Scientist: How does a small helical binder cover exposed hydrophobic side chains while also satisfying the charges and loop backbone around them? That is the problem at this site on a putative bacterial homoserine dehydrogenase.

The target sequence is: MASAGLRREATGAATGWRGDVVATAKRALRAGEVLDGEGGYTVYGKLMPAAASLAGGYLPLGLAHKVRLKRDIADGRPVGWNDVEFDARSEAVQFRREMEAAFR

The starting minibinder, 68 residues long, is: NNGVKFSKREERIADGAITRVLLLIAAGMTPEDYEGFVEFTRKRFKRKGLTEKQIDAFIEHVEETYLN

The two are predicted to dock like this:
């Protein structure tokens, strides 16, 4: 956690972003499964600092629907961008990835 | 009253921003987070070709629909 003064200068960039809700496996998931999003049978939301989500490369819960897993994910493990096939043309995906880049 | 119109492409762009703000809300969005979202969204929408009227209407829609 940054000091108050440094924190304000750092967050005074283009956007503010404190917390993130990432898709996390509700059970052991298999490669080829299609994630069904919030309220489904595959993932739930795990709250964490945005910096932790960025460092881990995690997939936000709001985008964890209609995406196919490329590999097995253990019960309780966050799902990463590198673990899924996703539509890079999606505006929601583009918006999120641009936000991620602005905070790196 | 037709208000400010959005093409299908512009609606998809706006829906992407709605997805973002809903995630911020779920994560405990602060006033600073919202200010950042608005600044980023205005810049992105302008770059994507939306007019100032469309951008203003979108921000009003977000505040009326999701931030009450």
């Amino acid at each position: 956690m940054a000091s108050a003064g440094l924190r304000r200068e750092a967050t005074g960039a283009a956007t503010g972003w404190r917390g993130d809700v990432v898709a996390t496996a509700k059970r052991a998931l298999r490669a080829g499964e299609v994630l069904d999003g919030e309220g489904g049978y595959t993932v739930y939301g795990k709250l964490m600092p945005a910096a932790a989500s960025l460092a881990g490369g995690y997939l936000p819960l709001g985008l964890a629907h209609k995406v196919r897993l490329k590999r097995d994910i253990a019960d309780g493990r966050p799902v990463g961008w590198n673990d899924v096939e996703f539509d890079a043309r999606s505006e929601a995906v583009q918006f999120r990835r641009e936000m991620e880049a602005a905070f790196r | 009253n037709n208000g400010v119109k959005f093409s299908k492409r512009e609606e998809r762009i706006a829906d992407g921003a709605i997805t973002r703000v809903l995630l911020l809300i779920a994560a405990g969005m602060t006033p600073e987070d919202y200010e950042g979202f608005v600044e980023f969204t205005r810049k992105r929408f302008k770059r994507k070709g939306l007019t100032e009227k469309q951008i203003d209407a979108f921000i009003e829609h977000v505040e009326e629909t999701y931030l009450n």

Colleague: The structures and binding effects here are presumably sensible guesses from structure prediction, not measurements. The binder's first two helices surround target F95 and M99, while its R44, R47 and K48 form salt bridges with the target glutamates E91 and E98. Binder D33 hydrogen-bonds to the target's loop backbone at W17 and R18.

Scientist: What does the substitution E39W do in the binder's second helix?

Colleague: It is predicted to be very harmful. E39 only grazes target A14, and with tryptophan the binder cannot be placed reliably. So slight a contact does not explain the loss.

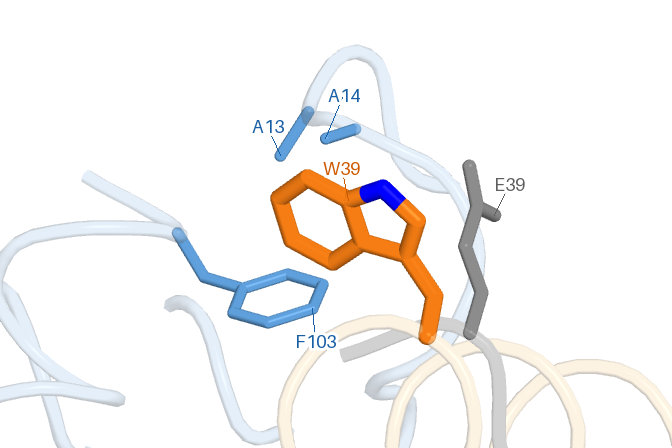
E39W near target A13, A14 and F103, with the old side chain gray, the new one orange and target residues blue. These views use one predicted model apiece and draw its polar contacts as dashes; a bond that most other predictions lack is treated as absent in the text.

Scientist: And G16Y, in the first helix?

Colleague: The prediction is strongly deleterious. Binder G16 lightly touches target E91, A92 and F95, and the candidate has no dependable pose. There may be too little room for a ring.

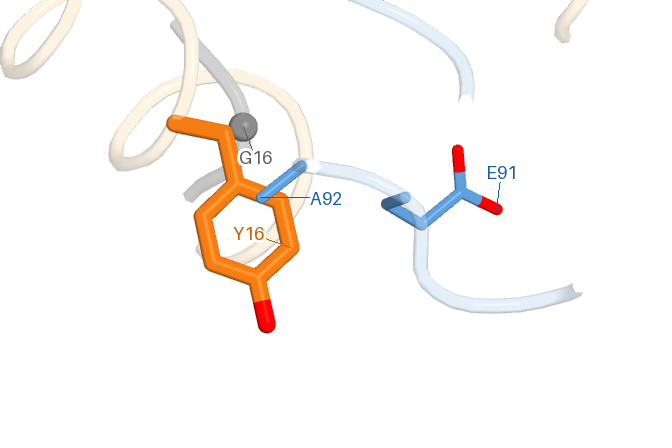
G16Y beside target E91 and A92.

Scientist: What about A17E, next door?

Colleague: Expect it to be very harmful. Binder A17 rests against target F95, whereas the glutamate version has no clear placement. Burying a charge against that ring is plausibly costly.

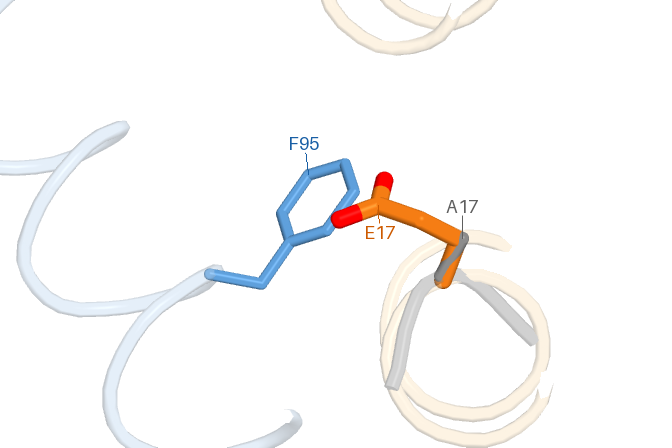
A17E overlaid on the earlier pose, with target F95.

Scientist: How does R12H fare, earlier in that helix?

Colleague: It is predicted to be highly deleterious. Binder R12 just brushes target E91, and histidine leaves the pose uncertain. Lost charge attraction might matter, but the contacts say little.

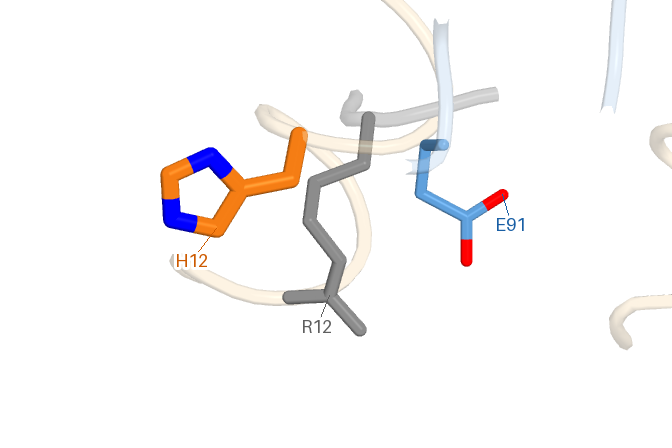
R12H near target E91.

Scientist: And L23M, farther along the first helix?

Colleague: This is predicted to be very helpful, and it becomes the working design. Leucine lies against target P60, while methionine meets G62. An unbranched, flexible side chain may follow this loop more easily.

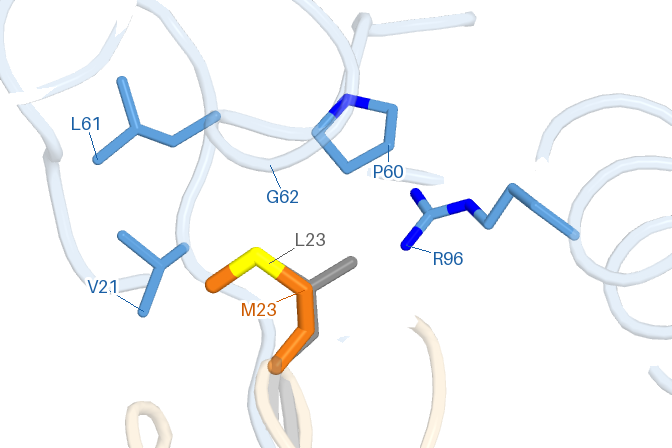
L23M among target V21, P60, L61, G62 and R96.

Scientist: What does I13H/G16F do in the same helix?

Colleague: The pair is predicted to be very harmful. Binder I13 leans on target E91, with binder G16 close by, and no reliable complex emerges once both change. Crowding at position 16 would fit the tyrosine result, though histidine may contribute.

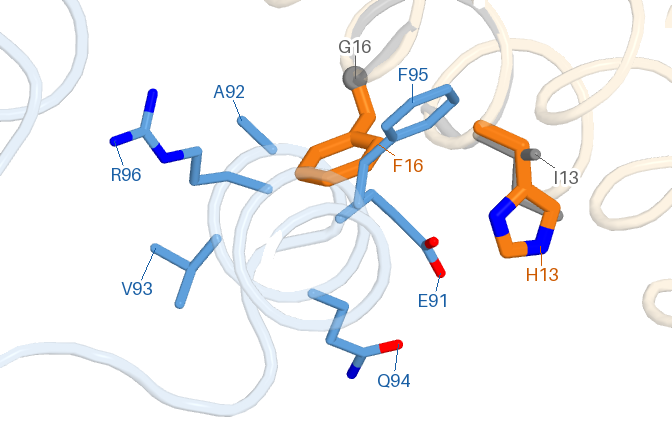
I13H/G16F overlaid on the earlier pose, with target E91 through R96.

Scientist: What about D33E/K48A, in the second helix?

Colleague: It is predicted to be strongly deleterious, with no trustworthy pose. In the working design, D33 hydrogen-bonds to the backbone of target W17 and R18, and K48 engages target E91 and Q94. Both polar anchors change together, so neither takes the blame alone.

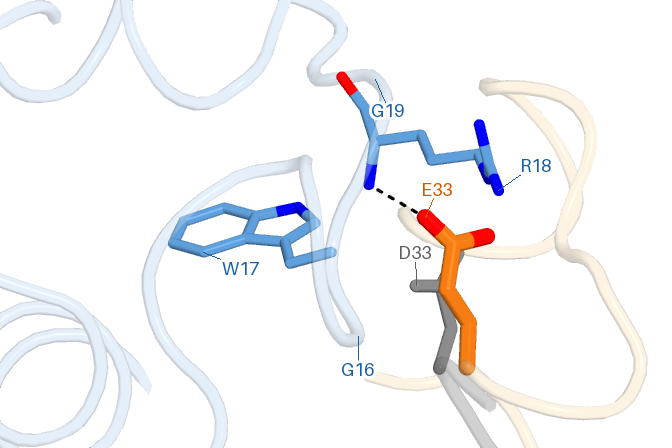
D33E beside target G16, W17, R18 and G19.

Scientist: And I13P/E32P, one in each of those helices?

Colleague: Very harmful, according to the prediction. Binder I13 contacts target E91, and binder E32 makes a backbone hydrogen bond with target G16. The candidate's placement is unresolved, perhaps because proline, which lacks an amide hydrogen, distorts a helix.

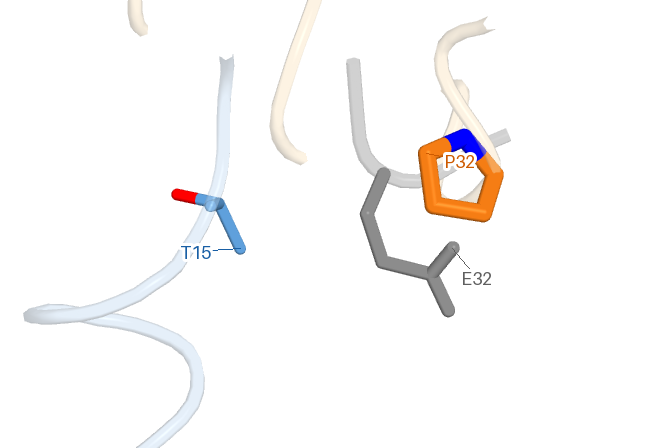
E32P overlaid on the earlier pose, with target T15.

Scientist: What does D33W do alone?

Colleague: It is predicted to be highly deleterious, leaving no convincing pose. Tryptophan adds bulk and cannot accept hydrogen bonds as aspartate does, which probably undoes the hold on the backbone of target W17 and R18.

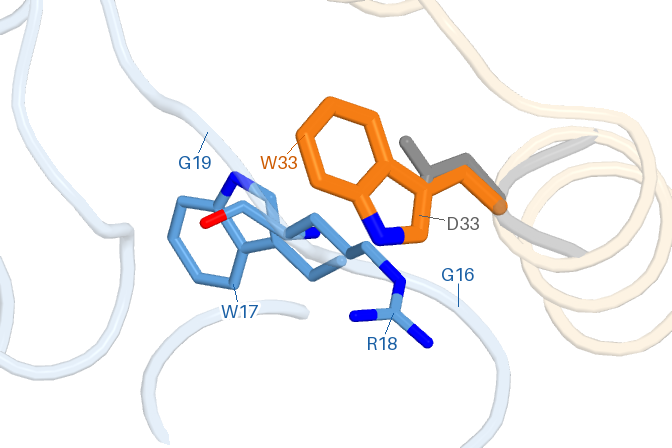
D33W overlaid on the earlier pose, with target G16 through G19.

Scientist: How about A17F/E32Q?

Colleague: That candidate is expected to be very harmful, and it cannot be positioned with confidence. Phenylalanine may crowd target F95 where alanine fits. Glutamine could in principle keep the backbone bond to target G16, but the two effects are not separated.

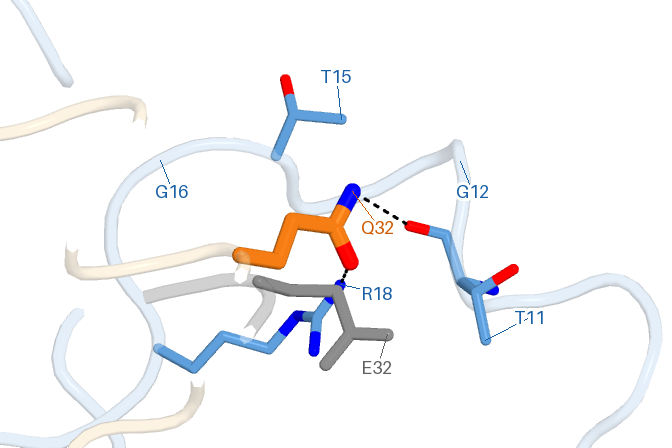
E32Q near target T11, G12, T15, G16 and R18.

Scientist: And F37W, in the second helix?

Colleague: Here it is predicted to be strongly deleterious. Both rings sit against target F95, so the contacts do not account for the difference.

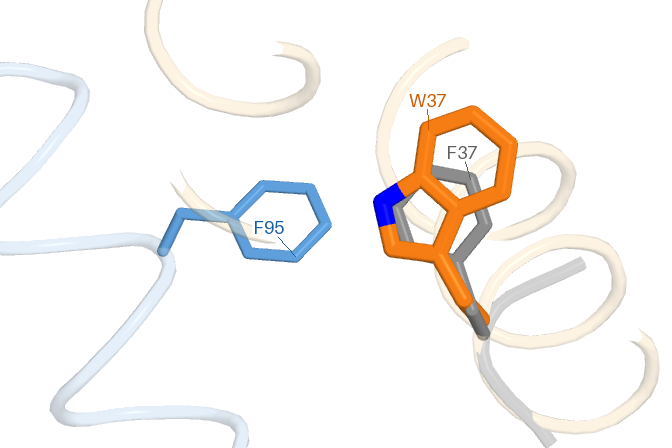
F37W beside target F95.

Scientist: What happens with D33E/G36R, in that helix too?

Colleague: Together they are predicted to be very harmful. E33 keeps the backbone bond to target R18 but loses the one to W17. R36 lies against target G16 and F103, where glycine hardly reached G16. Other contacts appear, but binder A27 leaves target D20 and binder K48 loses its bond to target Q94. The working design still carries only L23M.

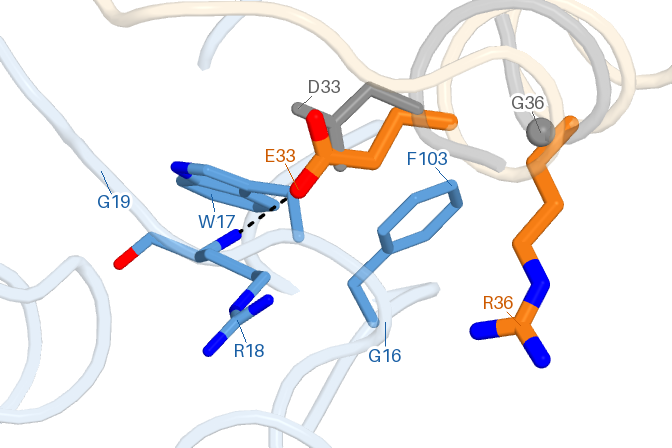
D33E/G36R with target G16 through G19 and F103.

Scientist: And R20Q/F37W, across the two helices?

Colleague: This combination is predicted to be highly beneficial, and both substitutions join the working design. Binder R20 touches target W17, F95 and M99 but puts a positive charge near target R96. Q20 keeps the F95 and M99 contacts and hydrogen-bonds to R96, while W37 reaches M99 as well as F95. Binder M23, L24 and F40 gain contacts with target L63, W17 and A102, respectively, although the hydrogen bonds to target Q94 go.

Since F37W alone is predicted to be harmful, R20Q makes the difference, perhaps by relieving repulsion and making room for tryptophan. Whether Q20 needs W37 is unknown.

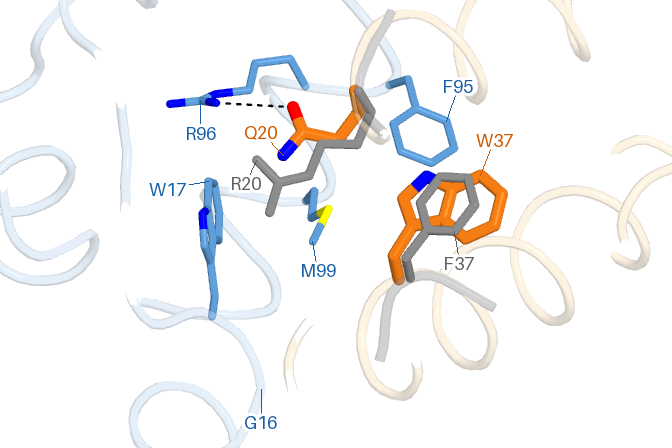
R20Q/F37W with target G16, W17, F95, R96 and M99.

Scientist: What about D33S/R44K, in the second helix?

Colleague: It is predicted to be deleterious. Position 33 trades its bond to the backbone of target R18 for a backbone-to-backbone bond with target T15. K44 still meets target F95 and E98 but lacks arginine's salt bridge to E91. Either loss could be responsible.

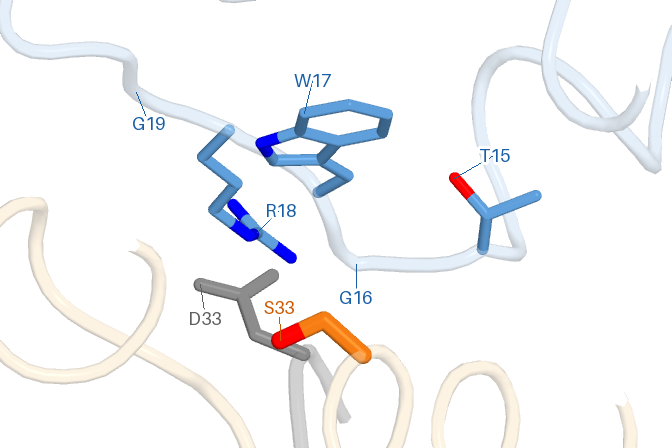
D33S beside target T15 through G19.

Scientist: And M23W/A27W, in the first helix?

Colleague: The predicted effect is very harmful. W23 keeps target G62 and L63 but loses P60, and W27 meets target V21 in place of G19 and D20. Binder L24 also leaves target W17, suggesting that one or both rings shift the helix.

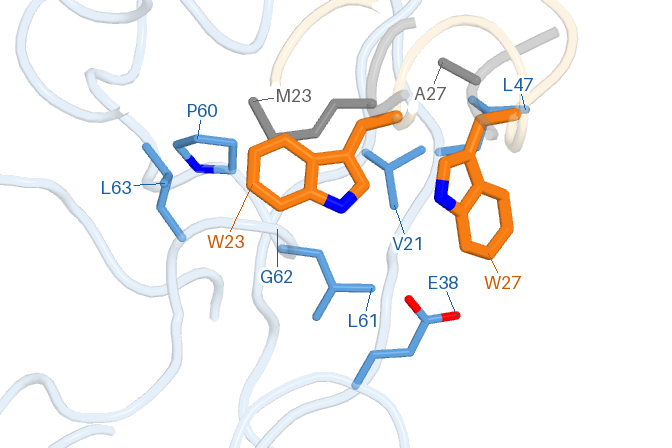
M23W/A27W with target V21, E38, L47 and P60 through L63.

Scientist: How does D33E/H61F fare?

Colleague: It is expected to be harmful. E33 keeps the bond to the backbone of target R18 and adds one to G19, but binder T19, M23 and W37 lose target A92, L63 and M99, respectively. The longer acid may nudge the binder aside. Position 61, in the binder's third helix, has no lasting target contact in either form, though it could affect the fold.

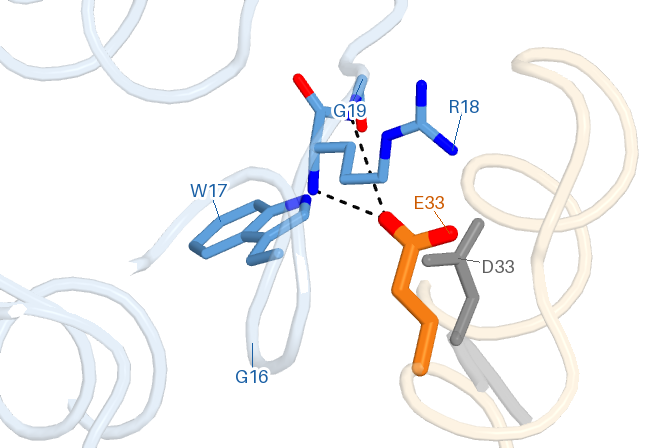
D33E with target G16, W17, R18 and G19.

Scientist: And M23N?

Colleague: That is predicted to be roughly neutral, and methionine stays. Asparagine exchanges packing against target P60, G62 and L63 for a hydrogen bond to the backbone of target V21, which may compensate. Binder T19 picks up target L63, while W37 loses target M99.

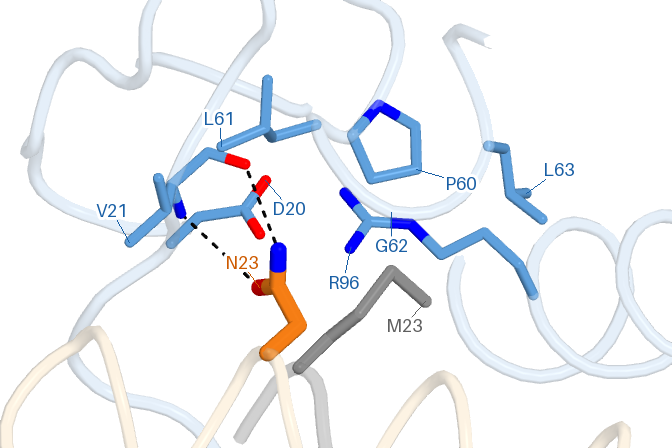
M23N among target D20, V21, P60 through L63 and R96.

Scientist: Which design comes out best overall?

Colleague: The one carrying R20Q/L23M/F37W, a set predicted to be highly beneficial relative to the start, with a confidently modelled interface.

Its sequence is: NNGVKFSKREERIADGAITQVLMLIAAGMTPEDYEGWVEFTRKRFKRKGLTEKQIDAFIEHVEETYLN

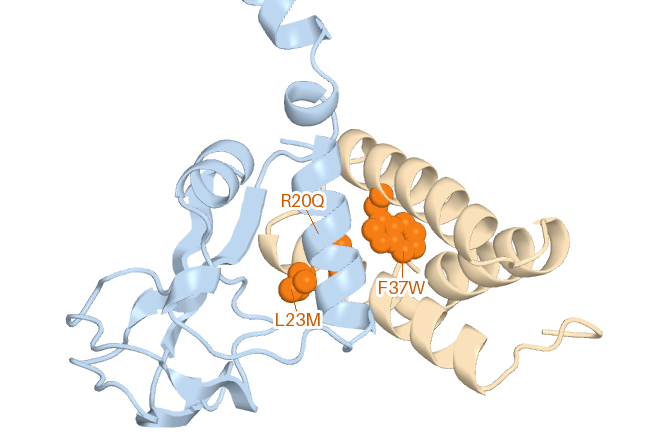
The whole final complex, with the target pale blue, the binder pale orange and the side chains of R20Q/L23M/F37W as orange spheres.

Scientist: So what does this target want from a binder?

Colleague: The predictions favor close cover for target F95 and M99, from a small A17 and aromatic side chains at binder positions 37 and 40. Tryptophan at 37 is favored only alongside Q20, a neutral hydrogen-bond partner for target R96. At binder position 23, flexible methionine or hydrogen-bonding asparagine suits the site.

Around that center, the favored design keeps D33 against the target's loop backbone, R44 bridging target E91 and E98, and R47 paired with E98. Every candidate replacing D33 fares worse, although only D33W isolates that position.

The predictions argue against rings at binder position 16, an acid at 17, R12H and E39W. On the less certain evidence of paired substitutions, they also discourage prolines in the interface helices, bulk at 17, and tryptophans at 23 and 27 together.